User: A phenylalanine juts from a helix of RelE, the mRNA-cleaving toxin of the bacterial RelBE system. What does a nanobody need to bind the surface around it?

Target: MSFEIIAIDEFQKELKKLLKKYPSLKEEIFQLGNSLMENPKQGKPIGKDCYKIRLQIKSKGKGKSSGGRIITHVFFSGQTVFLLTIYDKSEKENISEVRINELLKKLKI

Starting nanobody: QLQLVESGGGLVQAGGSMRLSCAASRIYFLYSMGWHRQAPGKQRELVAKIKGGDIDYADSVKGRFTISRDNTKNTVYLQMNSLKVEDTAVYYCAAYHLVDGDDYWGQGTQVTVSS

This is the structural model for those sequences.
């Protein structure tokens, strides 16, 4: 059973910014997407069928935690994982519940 | 690097059907996929495009052609029904990366519709 992966506009915008800083992220996102198709409930649950995934960013170097965070929403009845946003942990500690709710309202389900 | 290979073209009689396939070495959710065609002496034109769950067709093929995508096989299909002589063209598979703006094109496959 395989889930479809959809990156919303916010995710794409933030990823574009991060790719300029961390070129390895393009391959890392590709690998994560393949994993999510078969295992959609990755990361820590944060409510409303949303998850926070820690992402290792190899071009940030060694000795740091993974460095990146992805917020997902799993739409189980439609077998879809929405990638809501991505951020650099060193620049943002957490994402607010208000922001998550705003992103959820942008989903076309 | 992303490579696209089309197959399934050939000669078909008007009113017939044909299915094109596009095998990709590496497709994932950040790629929008589509089919374009180029008839002799004309500019290349979009035939069908699939982006996430959104599908767009050229008016000239709407209702006759169906694009579909199998992410588990890295393959995009174009089912072409009720073919007309005007559908004769070289058909190209294309992939567009949604974030970095790069595009990739196959070598094309000839579709010839005879009356």
């Amino acid at each position: 059973m395989s889930f479809e992966i959809i990156a919303i506009d916010e995710f794409q915008k933030e990823l574009k910014k991060l790719l300029k800083k961390y070129p390895s992220l393009k391959e890392e996102i590709f690998q994560l997407g393949n994993s999510l198709m078969e295992n959609p409930k990755q990361g820590k649950p944060i409510g409303k069928d949303c998850y926070k995934i820690r992402l290792q960013i190899k071009s940030k170097g060694k000795g740091k935690s993974s460095g990146g965070r992805i917020i997902t929403h799993v739409f189980f009845s439609g077998q879809t994982v929405f990638l809501l946003t991505i951020y650099d942990k060193s620049e943002k500690e957490n994402i607010s519940e208000v922001r998550i709710n705003e992103l959820l309202k942008k989903l076309k389900i | 690097q992303l490579q696209l290979v089309e197959s399934g073209g050939g000669l078909v009689q008007a009113g017939g059907s044909m299915r094109l396939s596009c095998a990709a070495s590496r497709i994932y959710f950040l790629y929008s996929m589509g089919w374009h065609r180029q008839a002799p002496g004309k500019q290349r034109e979009l035939v069908a495009k699939i982006k996430g769950g959104d599908i767009d067709y050229a008016d000239s093929v709407k209702g006759r052609f169906t694009i579909s995508r199998d992410n588990t096989k890295n393959t995009v299909y174009l089912q072409m029904n009720s073919l007309k002589v005007e559908d004769t063209a070289v058909y190209y598979c294309a992939a567009y990366h949604l974030v970095d703006g790069d595009d990739y094109w196959g070598q094309g496959t000839q579709v010839t519709v005879s009356s």

Model: Every structure and binding outcome here comes from computation, not experiment. Each variant is made from the best design so far, the incumbent, and compared with it. Numbering runs sequentially along each chain, without an antibody scheme.

User: In the binder's CDR1, Arg26 forms a salt bridge with target Glu27 and leans on that phenylalanine, Phe30. What is expected of R26H?

Model: Binding is likely impaired. Histidine keeps no lasting contact, probably because it is shorter and mostly uncharged.

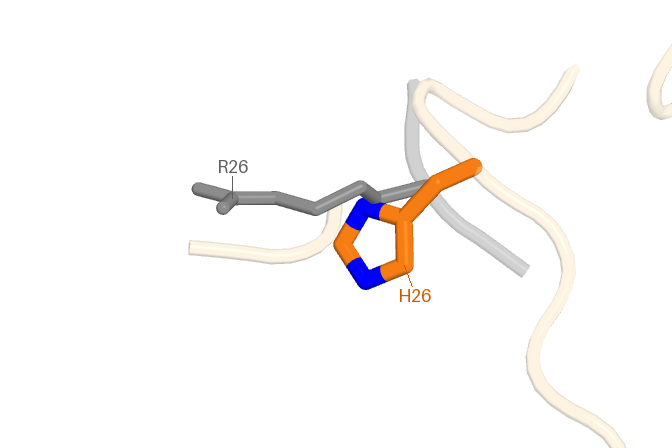
R26H, with the old side chain gray and the new orange; target residues, blue elsewhere, are too distant to draw. Here and below, any dashes link polar atoms that lie close in one sampled model; some don't hold up in repeat predictions, and the text doesn't count them.

User: Binder Leu30 rests against target Leu15. Is L30W better, worse or a tie?

Model: Far worse, by prediction. No reliable pose emerges; the indole may be too bulky for this spot.

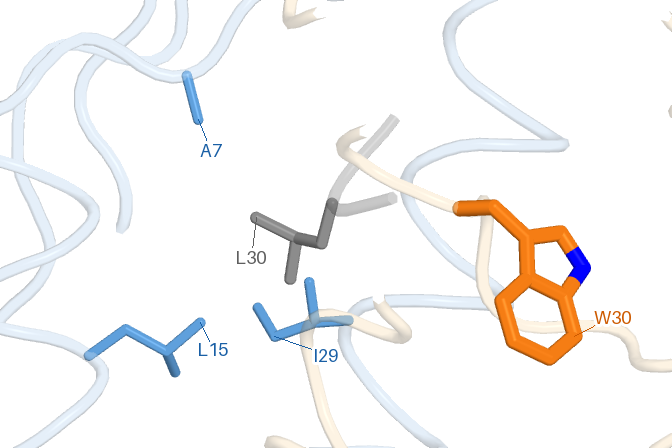
L30W laid onto the earlier pose, with target Ala7, Leu15 and Ile29.

User: In CDR2, Gly53 grazes Ile6 on a target strand. Would G53V reinforce the interaction?

Model: No, it is likely left as is. Valine settles against Ile6, but that extra hydrophobic contact apparently adds little.

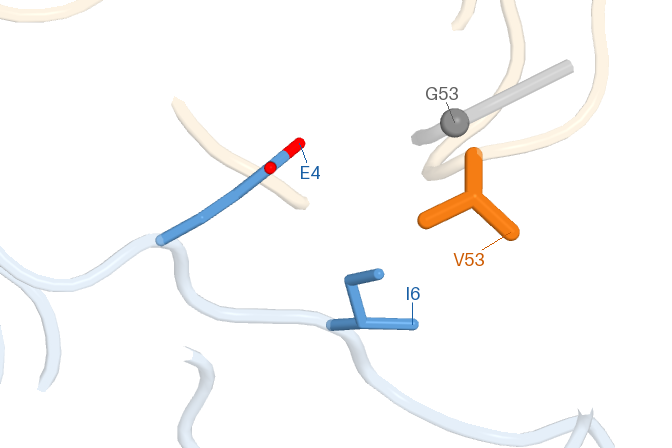
G53V beside target Glu4 and Ile6.

User: Its neighbor Gly52 has no consistent contact. Where does G52A land?

Model: On par in the predictions, so the start remains the incumbent. The new methyl only brushes target Ile6, perhaps too lightly to matter.

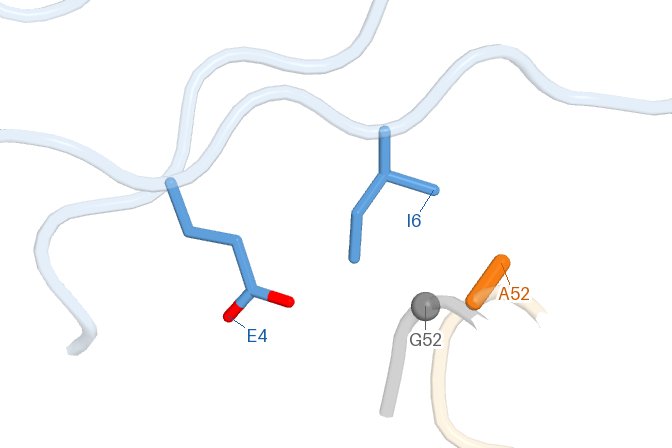
G52A beside target Glu4 and Ile6.

User: Back at Leu30, against target Leu15, what is expected of the smaller L30V?

Model: Binding is likely much impaired, with no dependable pose. Since a larger and a smaller residue both lose, leucine's size and shape seem to matter.

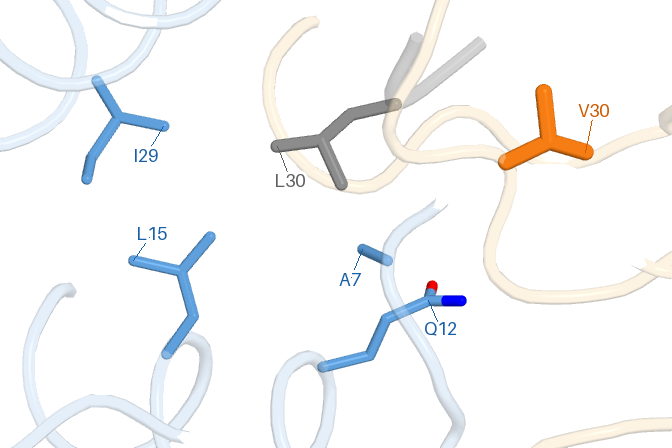
L30V with target Ala7, Gln12, Leu15 and Ile29.

User: G52F/D100G changes the contact-free Gly52 and CDR3's Asp100, which forms a salt bridge with target Lys26. How would you tag it?

Model: Worse, as modelled, and the pose is uncertain. A lost charge pair or crowding by phenylalanine could be responsible; this variant cannot separate them.

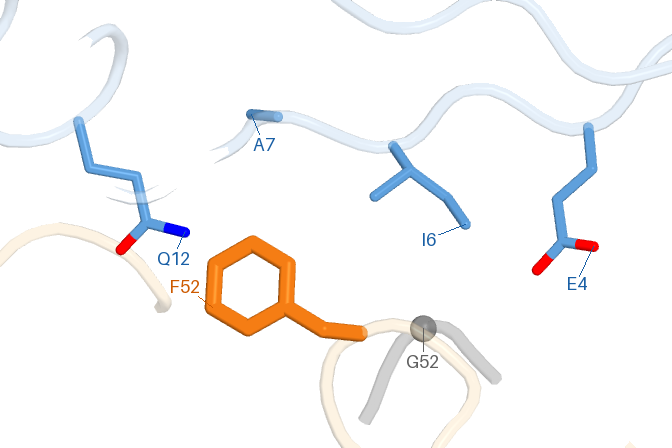
G52F laid onto the earlier pose, with target Glu4, Ile6, Ala7 and Gln12.

User: Binder Phe29 nestles among target Ile5, Ala7, Ile29, Gly33 and Leu83. Does F29W strengthen binding?

Model: No, it likely undermines it. The complex cannot be placed with confidence, suggesting that this hydrophobic hollow between helix and strands has little room for a larger ring.

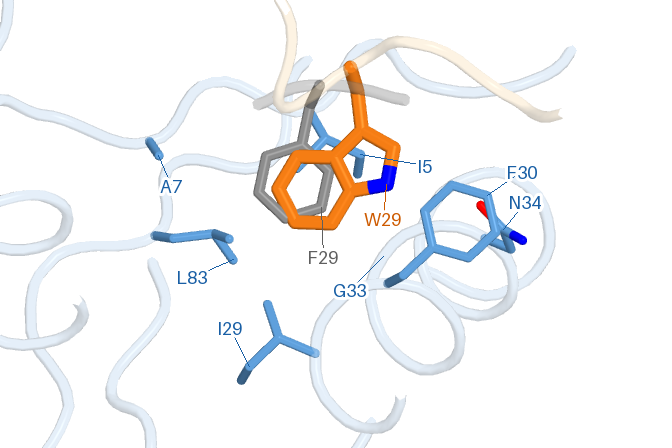
F29W among target Ile5, Ala7, Ile29, Phe30, Gly33 and Leu83.

User: D100E lengthens the acid paired with target Lys26. Where does it land?

Model: Above the incumbent in predicted binding, so it is carried forward. Glu100 keeps the salt bridge and also lies against Lys26, while binder His97 loses its contact with that lysine. The extra methylene plausibly lets packing accompany charge pairing.

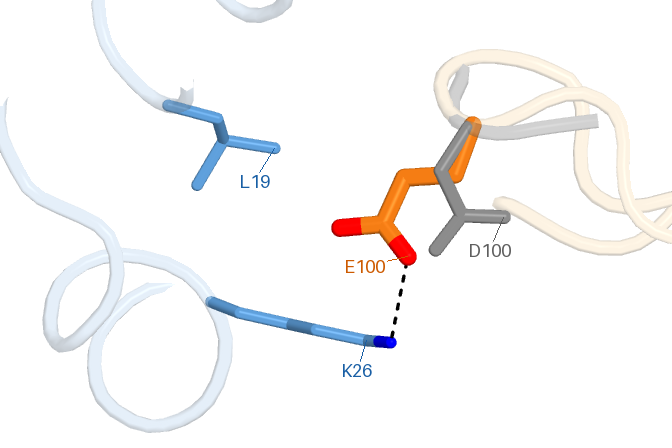
D100E with target Leu19 and Lys26.

User: Binder Tyr28 touches target Phe30, and binder Leu98 touches target Gln12. What is the outlook for Y28F/L98F?

Model: Likely much impaired. Phe98 still meets Gln12, but Phe28 disengages and the pose shifts. Binder Ile27, Leu30 and Asn71 pick up target Met37, Ile29 and Glu4 respectively, while Phe29 loses target Ala7 and Val99 loses target Gln12. Either swap could drive this apparently poorer fit.

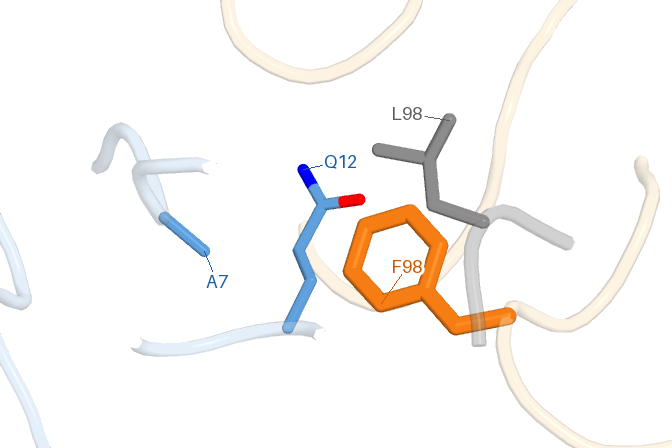
L98F with target Ala7 and Gln12.

User: And L98V alone, shortening the side chain on target Gln12: better, worse or tie?

Model: Predicted far worse, without a trustworthy pose. Valine branches close to the backbone and may lack the necessary reach.

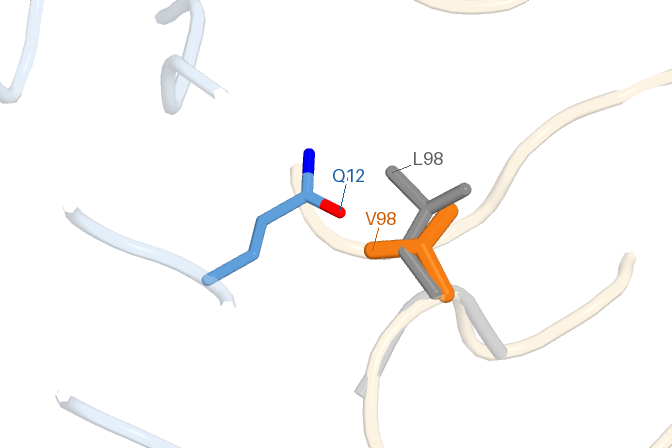
L98V beside target Gln12.

User: Y28V removes the ring lying against target Phe30. Is the interaction reinforced?

Model: No, likely undermined. Val28 has no stable partner and Phe29 loses target Ala7, although Ile27 gains target Phe30 and Met37, and Asn71 gains target Glu4. Tyrosine may help seat CDR1 in this incumbent.

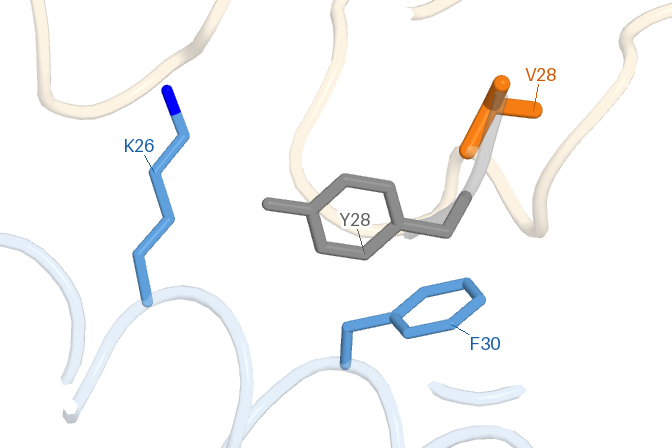
Y28V with target Lys26 and Phe30.

User: L98K puts a charge where leucine meets target Gln12. Where does that fall?

Model: Far below the incumbent, as computed. No convincing pose forms, possibly because lysine fills the space poorly and its charge is costly to bury.

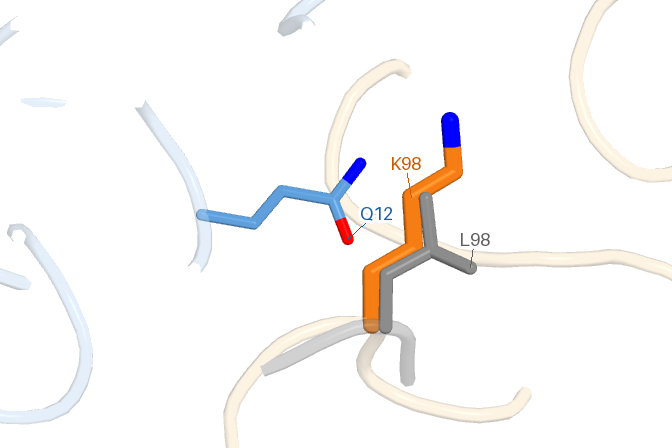
L98K beside target Gln12.

User: R26M/F29S replaces both the arginine on target Glu27 and Phe30 and the ring in the hydrophobic hollow. What is expected?

Model: Binding is likely severely impaired, and the pose is unresolved. Methionine cannot form the salt bridge and serine would leave the hollow largely empty, though their shares of the loss are unknown.

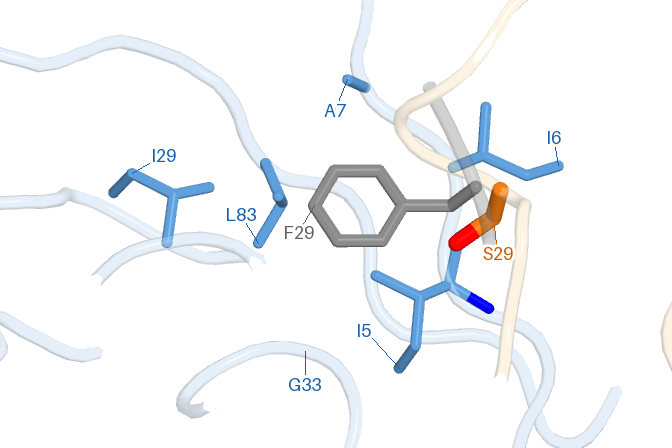
F29S among target Ile5, Ala7, Ile29, Gly33 and Leu83.

User: Which tag goes to L98W, enlarging the residue against target Gln12?

Model: Far worse in the predictions, again with no reliable pose. Smaller, charged and aromatic replacements all fare badly, which suggests a close fit around leucine.

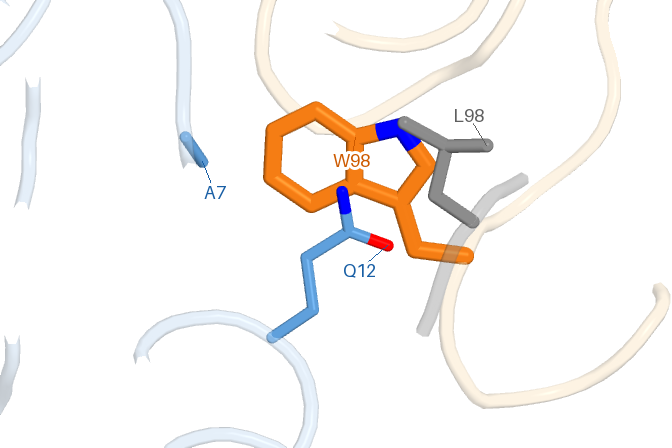
L98W with target Ala7 and Gln12.

User: Binder His97 now has no regular target partner. Would H97D reinforce binding?

Model: Yes, likely by a large margin, and this becomes the incumbent. Asp97 joins Glu100 in pairing with target Lys26, so a second acid probably anchors CDR3 more firmly. CDR1 adjusts too: Ile27 gains target Phe30, Gly33 and Asn34, while Tyr28 leaves target Phe30 and Phe29 leaves target Ala7.

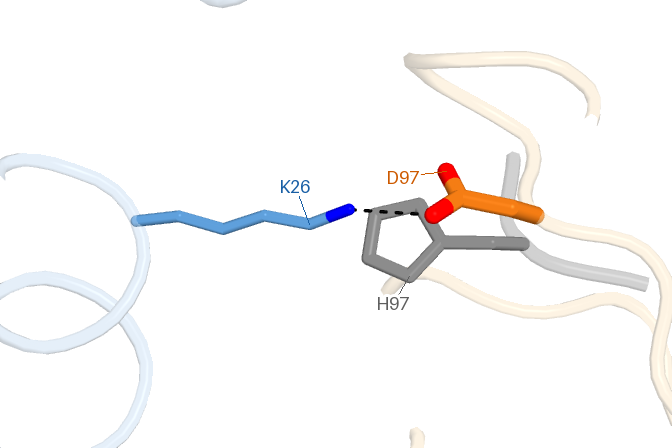
H97D beside target Lys26.

User: Glu100 now touches target Leu19 as well as pairing with Lys26. Where does E100M land?

Model: Below the incumbent, by prediction. Methionine keeps the Leu19 contact but gives up the salt bridge, and binder Leu30 loses a contact with Lys26. The charge seems useful even with Asp97 present.

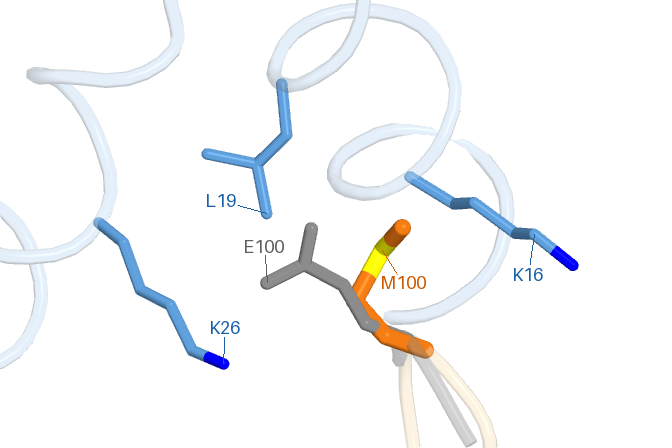
E100M with target Lys16, Leu19 and Lys26.

User: Binder Val99 sits against Gln12, Leu15 and Lys16 on a target helix. What is the forecast for V99Y?

Model: Likely much impaired. Tyrosine keeps those partners and adds target Leu19, and Leu30 gains target Ile29, but Leu98 loses target Gln12 and Glu100 loses Leu19. The large ring may win its contacts by displacing its CDR3 neighbors.

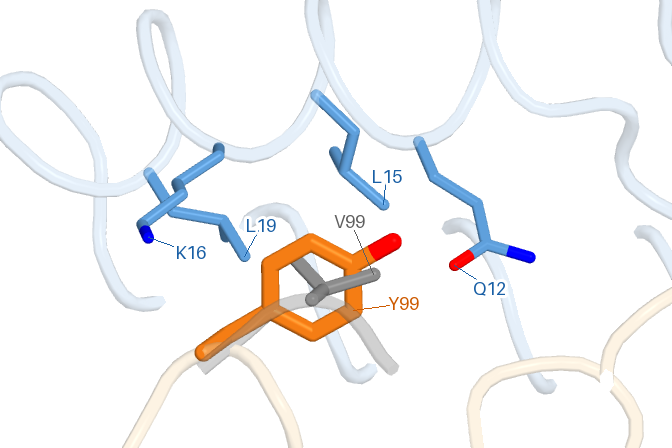
V99Y with target Gln12, Leu15, Lys16 and Leu19.

User: Tyr28 is now disengaged, and Gly53 still skims target Ile6. Is Y28F/G53R better, worse or a tie?

Model: Better, as modelled, so both swaps enter the incumbent. Arg53 lies against Ile6, while Phe28 stays without a steady partner. Neither swap can take the credit alone, and since valine also reaches Ile6 without a gain, the contacts do not fully explain this result.

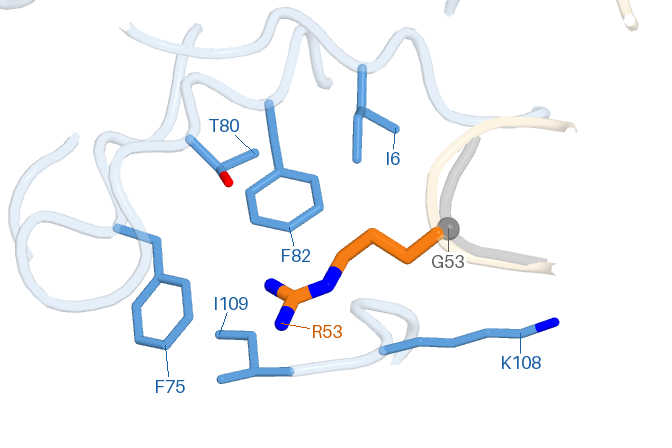
G53R with target Ile6, Phe75, Thr80, Phe82 and Lys108.

User: Binder Ile27 contacts target Phe30, Gly33, Asn34 and Met37, and Gly52 now grazes target Ile6. Does I27Y/G52Q reinforce the interaction?

Model: No, it is likely unchanged, and the incumbent stays. Tyr27 meets target Ile5 and Met37 and hydrogen-bonds to the Ile5 backbone. Gln52 rests on Ile6 and hydrogen-bonds to the backbone of target Ala7. Arg53 adds a salt bridge to target Glu4 and a hydrogen bond to target Thr80. However, Leu30 loses target Leu15 and Lys26, and binder Asp54 loses its salt bridge to target Lys108, so gains and losses plausibly cancel.

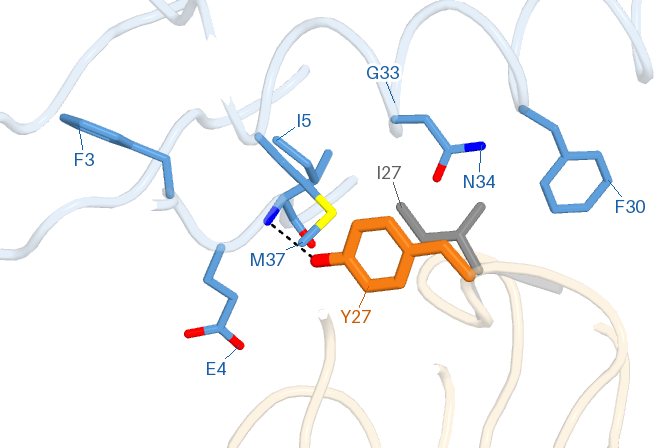
I27Y with target Ile5, Phe30, Gly33, Asn34 and Met37.

User: Which design comes out best overall?

Model: The one carrying Y28F/G53R/H97D/D100E. It is predicted to bind far better than the start, with a confidently modelled interface.

Its sequence: QLQLVESGGGLVQAGGSMRLSCAASRIFFLYSMGWHRQAPGKQRELVAKIKGRDIDYADSVKGRFTISRDNTKNTVYLQMNSLKVEDTAVYYCAAYDLVEGDDYWGQGTQVTVSS

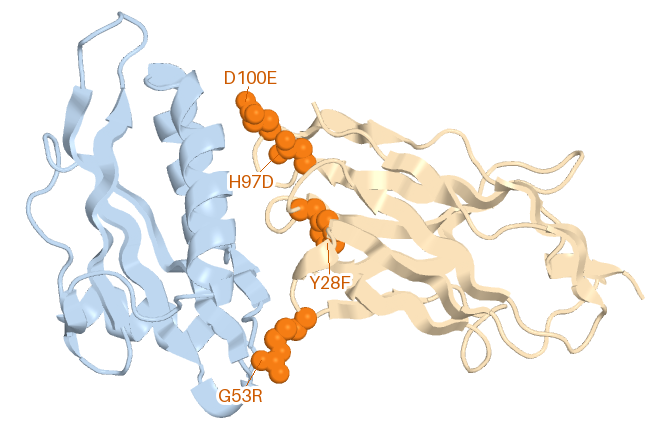
The whole final complex, target pale blue and binder pale orange, with side chains that differ from the start as orange spheres.

User: What does this target want from a binder?

Model: The predictions favor two CDR3 acids, Asp97 and Glu100, around target Lys26, with the aliphatic Leu98 and Val99 fitted against the helix bearing target Gln12. In CDR1 they favor Phe29 in the hydrophobic hollow, Leu30 against target Leu15, and Arg26 paired with target Glu27, while Ile27 lies along target Phe30. At the edges of the model, Arg53 covers target Ile6, Asp54 pairs with target Lys108, and framework residues meet target Glu4 and Met37.

Binder positions 52 and 53 appear more tolerant. The predictions argue against removing the charge pairs, putting larger rings at binder positions 29, 30, 98 or 99, shortening either leucine, or placing lysine at 98. Matching size and charge appears to matter more than adding contacts.